The target is acetolactate synthase from Roseovarius; the sequence used may be only one domain of it: MGRAAALTGVWLFCGTVGASGQAALPELLPLPSGGVAHLHETLSDRPGPGLIYRFRFVQDGFEVTEGGFDAVMSDLQYLCDSYAVPRLPSVGPQPDQVVISLAGAKTVFGEPTPGVAQVFEAFRVENGVCIWEEF
The starting binder is a 67-residue minibinder: GYRAENSVNIDVDGVILRAEILIDEDTGEPVVRVSLEGSSLEITRKAKGDPSKALYKLLEEFKAEFL

Predicted starting complex, target first:
Amino acid sequence: MGRAAALTGVWLFCGTVGASGQAALPELLPLPSGGVAHLHETLSDRPGPGLIYRFRFVQDGFEVTEGGFDAVMSDLQYLCDSYAVPRLPSVGPQPDQVVISLAGAKTVFGEPTPGVAQVFEAFRVENGVCIWEEF
Amino acid sequence: GYRAENSVNIDVDGVILRAEILIDEDTGEPVVRVSLEGSSLEITRKAKGDPSKALYKLLEEFKAEFL
Repeated sequence: MGRAAALTGVWLFCGTVGASGQAALPELLPLPSGGVAHLHETLSDRPGPGLIYRFRFVQDGFEVTEGGFDAVMSDLQYLCDSYAVPRLPSVGPQPDQVVISLAGAKTVFGEPTPGVAQVFEAFRVENGVCIWEEF
Repeated sequence: GYRAENSVNIDVDGVILRAEILIDEDTGEPVVRVSLEGSSLEITRKAKGDPSKALYKLLEEFKAEFL
């Protein structure tokens, strides 16, 4: 009985105190478009074709604008190259795709968020560079 | 046929649209396309002037007509 209490102290701190999720201010990422984004979530999953890493960003108030599609793609490319690639695992299975999303507010993956603009695109990583391909 | 030059997926309340700037391989002219994921519904239009503006106009029309 006494041994379980001593182990609980270290183990429970890892499981119950989300210090990494509660104390940090988000890292602000200036974008090529002039906007500012932060990462709100990283996910990995294996839908049919293979391993996907998803880096989900927020730019408060983001909207798709007239004439803004080139800027949107430049922002997604930049986030993939500059943020996502350095954070991919260096050993073990490599992702088949990296998906970058940018939304006007925090969203839950897989659920609709009415009134919040969200865009995304998939990339393949080759030699540390995100390659957009027609999928 | 068409060659994709640029694209992005847009999530509109859980509905995924794909917005594309394409090049017509026969004429070399830019074309814009909006399509609905999981469906055969798509609209393709010759881009007059700036392809990004043409794509935005098509996207807004697509949303208003079909969503």

Every structure and every gain or loss in binding described here is computed, the latter from how a structure prediction model scores each variant's interface, and none of it has been measured.

The first design makes two changes on the binder's helix 1, S52Q and Y56R, and it ranks far lower than the starting design, so neither is kept. In the starting design, Y56 lies against V64, T65, E66 and F69 of the target, while S52 touches G67 and hydrogen-bonds to D70. The new Q52 does well on paper: it keeps the bond to D70, adds one to the backbone of F69, and touches G67, F69 and D70. R56, however, reaches only T65 and E66. The likely weak point is therefore position 56, where a charged side chain replaces an aromatic ring that had covered the greasy V64 and F69, though the pair alone cannot prove it. S7, over on strand 1, also loses its hydrogen bonds to the target's E121 and W132.

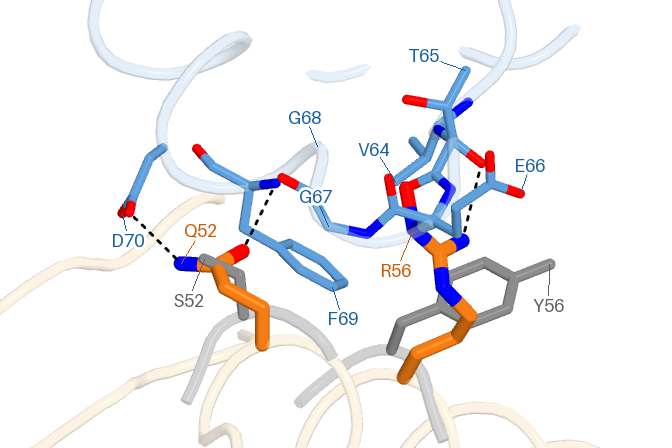
Close-up of S52Q and Y56R near the target's V64, T65, E66, G67, G68, F69 and D70, with the old side chains in gray, the new ones in orange and the target's residues in blue. These views use one predicted model apiece and draw its polar contacts as dashes; the text goes by what most predictions agree on, which may be fewer bonds.

Next come A4N on strand 1 and R18E on strand 2, tried together on the starting design, which is still the running best. The pair is predicted to impair binding, and both changes are dropped. R18 forms a salt bridge with the target's E121, and E18 has no steady contact at all. That fits simple charge: two acids facing each other repel. A4 rests against W132 and E134, and N4 keeps only W132. The bonds from S7 to E121 and W132 disappear too, as does the one from S52 to D70, so the loss can't be pinned on one residue.

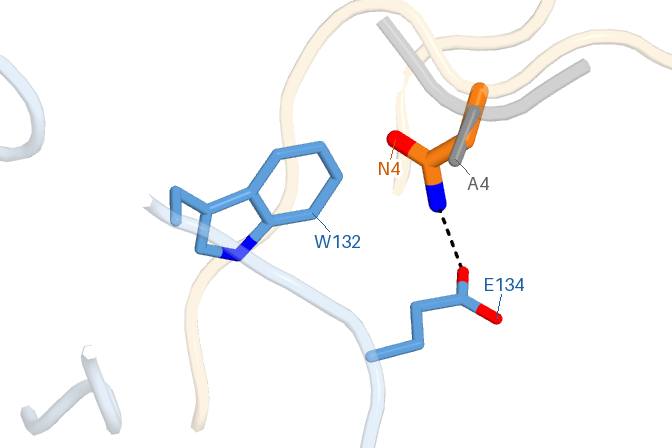
Close-up of A4N beside the target's W132 and E134.

Position 4 comes up again in the next design, now as A4M, together with A19M on strand 2. Predicted affinity falls, and the running best stays as it was. The contacts do not explain this. M4 touches W132 and E134 as A4 did and adds F135, M19 stays on F69 just like A19, and I10 picks up V64 and V119. The one recorded loss is the side-chain hydrogen bond from D11 to the target's Q118. Perhaps two longer side chains are hard to fit into a closely packed sheet, but that is a guess.

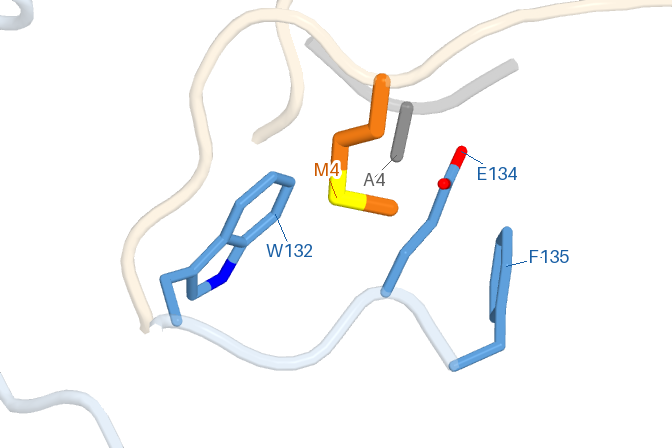
Close-up of A4M beside the target's W132, E134 and F135.

N9S is a single change in the middle of strand 1, and it is expected to hurt badly; N9 stays. In the running best, N9 pairs backbone to backbone with F120 on the target's edge strand, while its side chain hydrogen-bonds to the backbone of F120 and to E121. In the variant, S9 has no steady contact with the target, and the whole binder is modelled in a different pose. Serine is also polar, but it is shorter, so it probably can't make the same reach. Because only this residue differs, the asparagine itself appears to matter a great deal to the predicted docking.

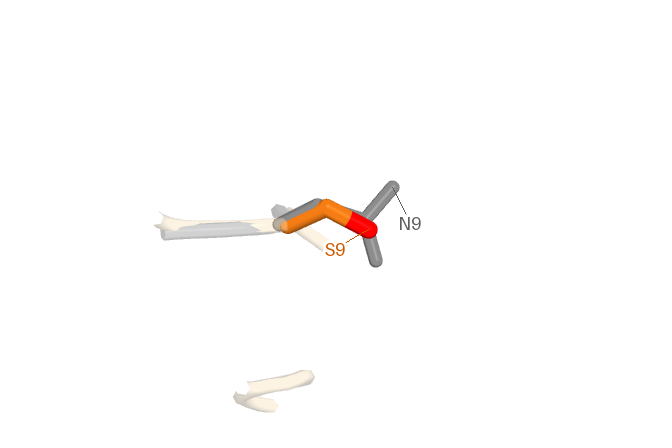
Close-up of N9S, with the old binder laid onto the new pose; no target residue is close enough to be drawn.

The next design changes two acids near the end of the same strand, D11H and D13E. It ranks far lower, and both aspartates are retained. D11 pairs through its backbone with the target's Q118 and also bonds to it through its side chain. D13, in the loop that follows, rests on P114 and hydrogen-bonds to the backbone of G115. After the changes, neither H11 nor E13 holds a steady contact, and the binder again settles in a different pose. D13E keeps the charge and adds only length, whereas D11H removes an acid, so D11H looks like the harsher swap, but the two were never separated.

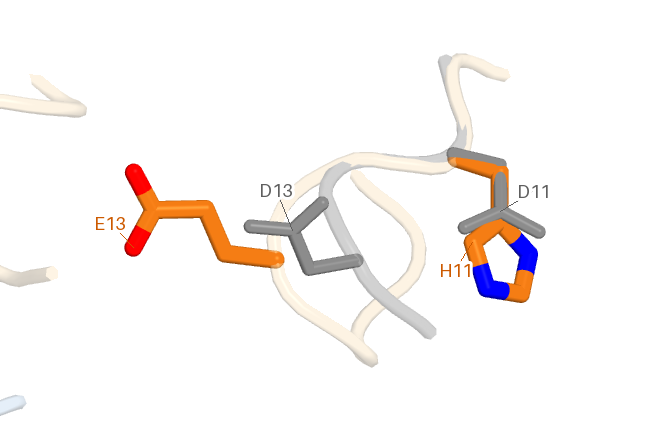
Close-up of D11H and D13E, with the old binder laid onto the new pose; no target residue is close enough to be drawn.

V8L, on strand 1, is paired with G14V in the loop after it. This design is predicted to bind worse than the running best, and neither change is carried forward. V8 sits among the target's F69, M73 and V119. L8 still touches F69 and V119 but trades M73 for V72. V14, where glycine had little contact, now reaches G110, E111 and P112. More contact at the loop thus comes with a poorer rank. Meanwhile A4 and S7 lose contacts with W132, and I10 comes away from F69. One reading is that the added bulk disturbs the neighboring strand, though which of the two changes is responsible remains open.

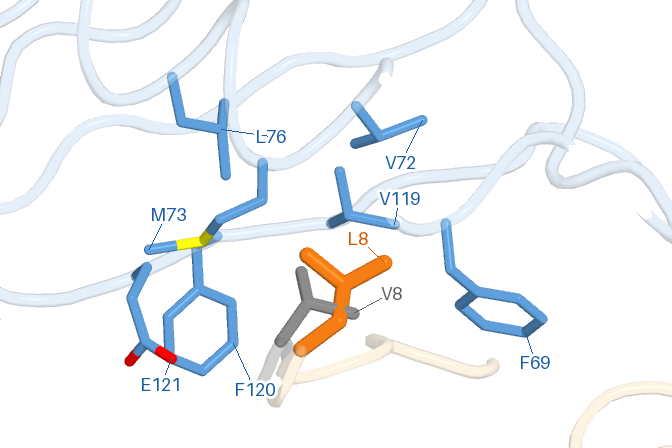
Close-up of V8L among the target's F69, V72, M73, L76, V119, F120 and E121.

Position 13 returns as D13Y, alongside E5D near the start of strand 1. Predicted affinity falls steeply, and both original residues remain. E5 had only slight contact with W132 and D5 has none, so little seems to be at stake there. D13 is the more telling site: its contact with P114 and its bond to the backbone of G115 both vanish, and Y13 finds no steady partner. The pose shifts as well, costing A4 its contact with E134 and S52 its bond to D70. A bulky ring probably does not fit where a small acid sat.

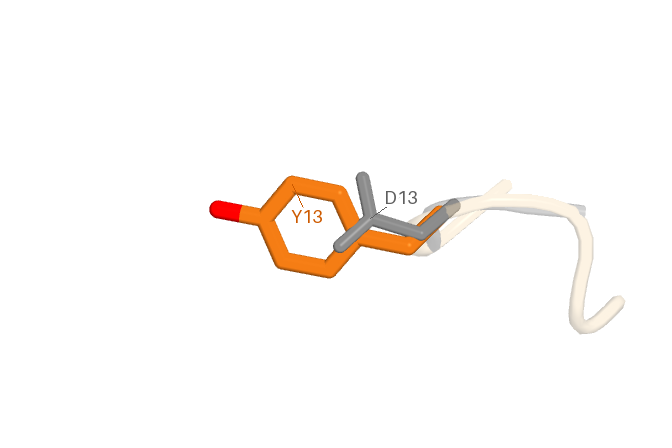
Close-up of D13Y, with the old binder laid onto the new pose; no target residue is close enough to be drawn.

Two strand 1 residues now get smaller: S7A and I10V. The design is predicted to bind better than the starting one, and both changes are carried forward in a new running best. What makes this instructive is that contacts are lost. S7 had hydrogen bonds to E121 and W132, and A7 keeps only its packing against W132. I10 rested on F69, and V10 has just slight contact with F69, Q118 and V119. A nonpolar alanine may suit the face of a tryptophan better than a polar serine does, but the contact list does not show why the pair gains, or how the benefit divides between them.

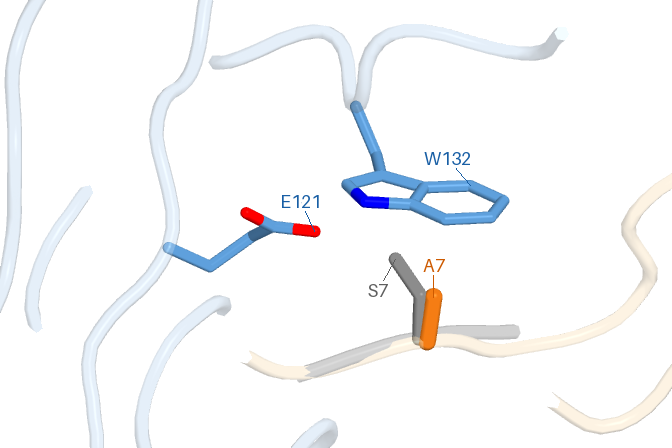
Close-up of S7A beside the target's E121 and W132.

N6R stands alone, one position before the new alanine. It ranks higher than the running best, and R6 is kept. N6 touched only M73, on the target's helix. R6 still lies on M73 and adds a salt bridge with D70, an acid on the same helix. Opposite charges offer a plain reason for the gain. It outweighs two apparent costs: D13 loses its bond to the backbone of G115, and the binder's E20 now sits close to the target's E134, acid near acid.

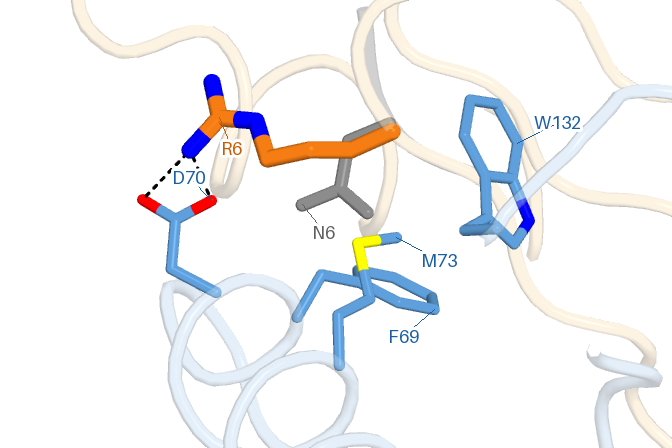
Close-up of N6R beside the target's F69, D70, M73 and W132.

The same position is then given the opposite charge, R6E, together with L22I on strand 2. This is predicted to impair binding severely, and R6 and L22 stay. The salt bridge with D70 and the contact with M73 are both gone, E6 touches nothing steadily, and the binder is modelled in a different pose. Residue 22 has no steady target contact as either leucine or isoleucine, so the likelier cause is the acid at position 6, which would be repelled by D70.

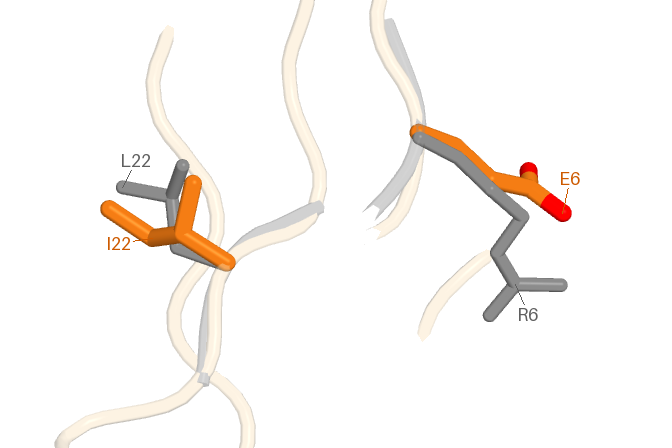
Close-up of R6E and L22I, with the old binder laid onto the new pose; no target residue is close enough to be drawn.

Y56R is tested again, this time by itself on the improved background. The variant ranks lower, and the tyrosine remains. Y56 covers V64, T65, E66 and F69; R56 keeps T65 and F69 but lets go of V64 and E66. It seems the arginine can't replace the broad, partly greasy surface of the ring. Nearby, K53 loses E66 and S52 swaps G67 for D70. V10 settles on F69 and D13 regains its bond to the backbone of G115, yet these gains do not make up the difference. With no partner change this time, the loss belongs to Y56R.

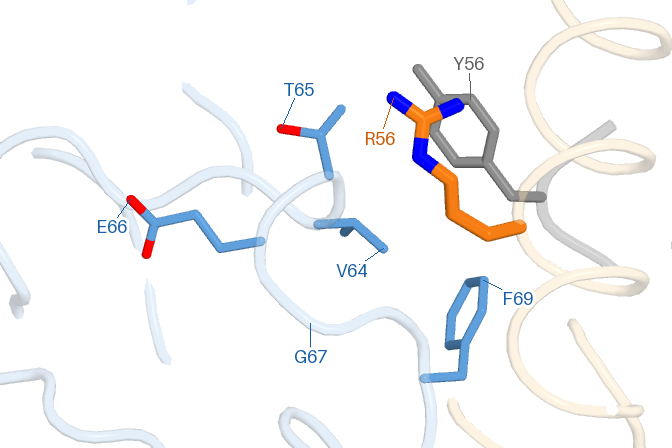
Close-up of Y56R near the target's V64, T65, E66, G67 and F69.

The following design combines I21M on strand 2 with K57H on helix 1. It is expected to help, and both changes join the running best. I21 had only slight contact with D70, whereas M21 reaches F69, D70 and M73. K57 touched nothing steadily, whereas H57 packs against E66 and hydrogen-bonds to it. R6 also gains bonds to S74 and to the backbone of D70, and V10 now rests on F69. Methionine's long, flexible, nonpolar side chain suits F69 and M73 well, but the histidine adds contacts of its own, and the two changes cannot be ranked against each other.

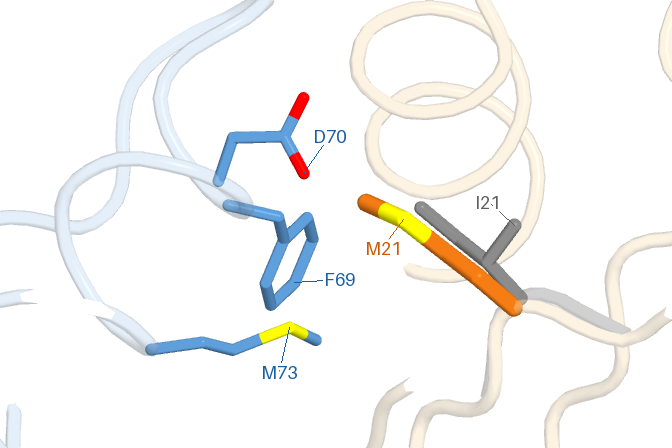
Close-up of I21M beside the target's F69, D70 and M73.

A7V adds a little bulk at position 7, where alanine now sits. Predicted affinity drops sharply, and A7 is kept. V7 still packs against W132, so the direct contact looks unchanged. The differences are elsewhere: R18 loses its salt bridge with E121, and M21 comes away from D70. Valine is larger than alanine and branched close to the backbone, so it may crowd its surroundings and push these neighbors out of place.

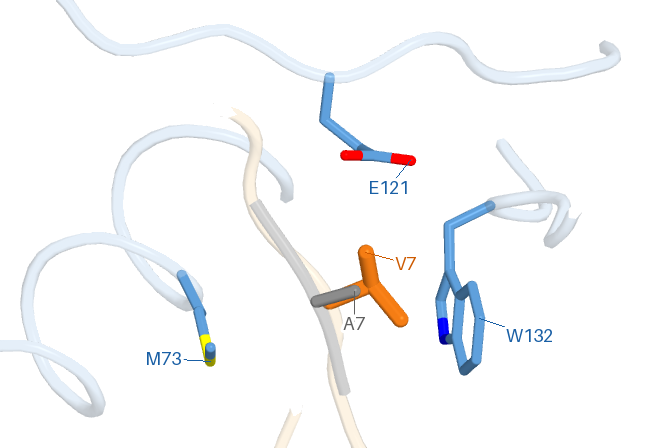
Close-up of A7V beside the target's M73, E121 and W132.

K48V, in a loop, is joined by L59F on helix 1. The design ranks level with the running best, so neither change is adopted. Residue 48 has no steady contact with the target before or after. L59 and F59 both pack against F69, one nonpolar side chain standing in for another. Small gains, V10 on V119 and S52 on D70, do not noticeably move the prediction.

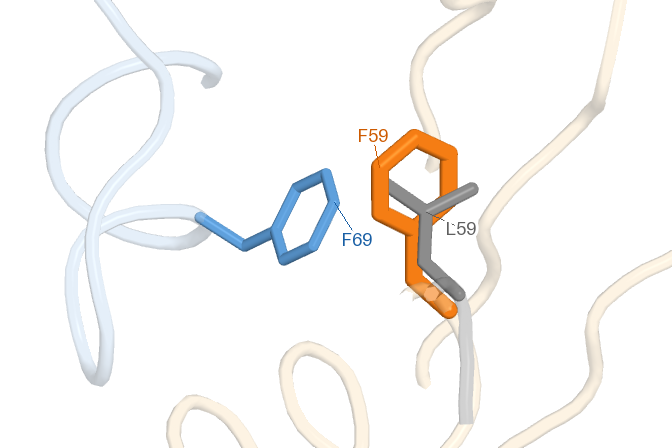
Close-up of L59F beside the target's F69.

L41I, in a loop away from the interface, leaves predicted affinity about where it was, and L41 stays. Neither side chain has a steady contact with the target, and the two are nearly the same size and equally greasy, so little change is to be expected.

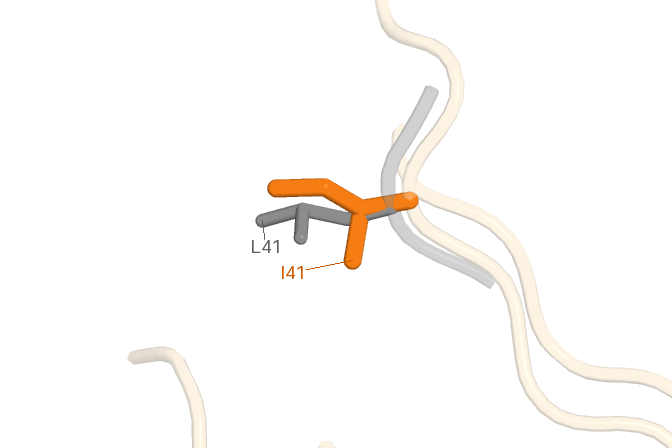
Close-up of L41I; no target residue is close enough to be drawn.

K46P replaces a lysine on strand 4 with proline. Predicted binding is essentially unchanged, and K46 remains. This residue also lies clear of the target in both versions. Proline can disrupt a strand, but no such cost shows up in this prediction, which says little about whether the protein would fold as well.

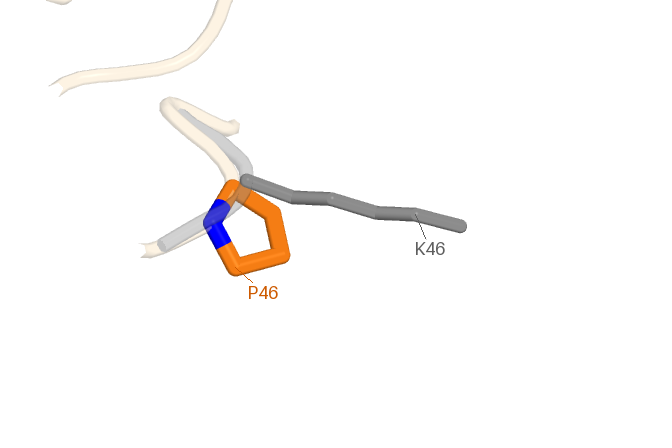
Close-up of K46P; no target residue is close enough to be drawn.

Finally, L59F is tried without K48V. It too is predicted to bind about as well as the running best, and L59 is retained. F59 packs against F69 as leucine did, and V10 again gains V119. Leucine and phenylalanine thus appear interchangeable here.

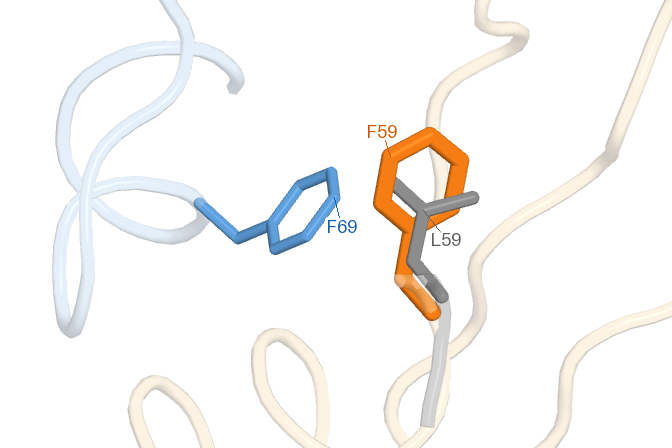
Close-up of L59F beside the target's F69.

The overall best is therefore the design carrying S7A, I10V, N6R, I21M and K57H. It ranks far higher than the starting design, and the model is confident in its predicted interface: GYRAERAVNVDVDGVILRAEMLIDEDTGEPVVRVSLEGSSLEITRKAKGDPSKALYHLLEEFKAEFL

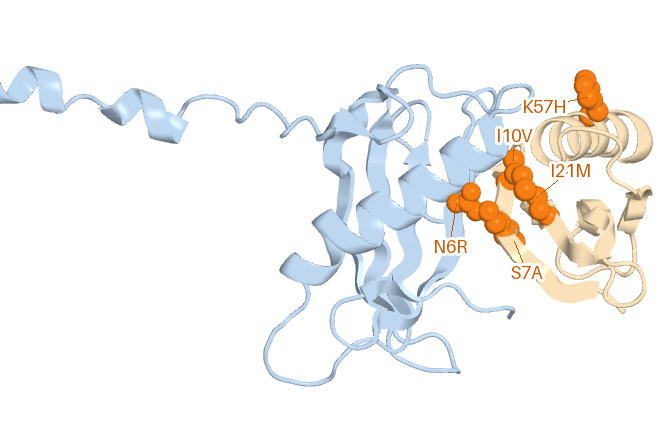
The whole final complex, with the target in pale blue, the binder in pale orange and the side chains that differ from the start shown as orange spheres.

What the predictions favor for this target is a binder strand laid along its edge strand, with a helix and a second strand closing around F69. On strand 1, N9 is the clearest requirement: it pairs with F120 and reaches E121, and even serine fails there. D11, pairing with Q118, and D13, at P114 and G115, are best left as aspartate, although their replacements were only tried in combinations. Position 6 wants a positive charge to meet D70. Arginine helps on its own, and glutamate, tried with a change that touches nothing, does great harm. Position 7 wants to be small, since valine is clearly worse than alanine against W132.

Around F69, the favored side chains are nonpolar or aromatic. Y56 should stay a tyrosine, as arginine loses ground both alone and in a pair. Position 59 accepts leucine or phenylalanine. Methionine at 21 and histidine at 57, which meets E66, are good choices as a pair, with their separate shares unknown; the same caution applies to valine at 10, which arrived with A7. R18 probably earns its place opposite E121, since the one design that reversed its charge did worse, though A4 changed with it.

The things to avoid are acids facing D70 or E121, and extra bulk where the strands already fit closely. Larger residues at 4, 8, 14 and 19 came with losses, but always in pairs, so that advice is softer. Nor is a longer contact list a reliable guide: some variants gained contacts and ranked lower, while S7A and I10V together lost some and ranked higher. Positions 41 and 46, far from the target, can change with little predicted effect on binding.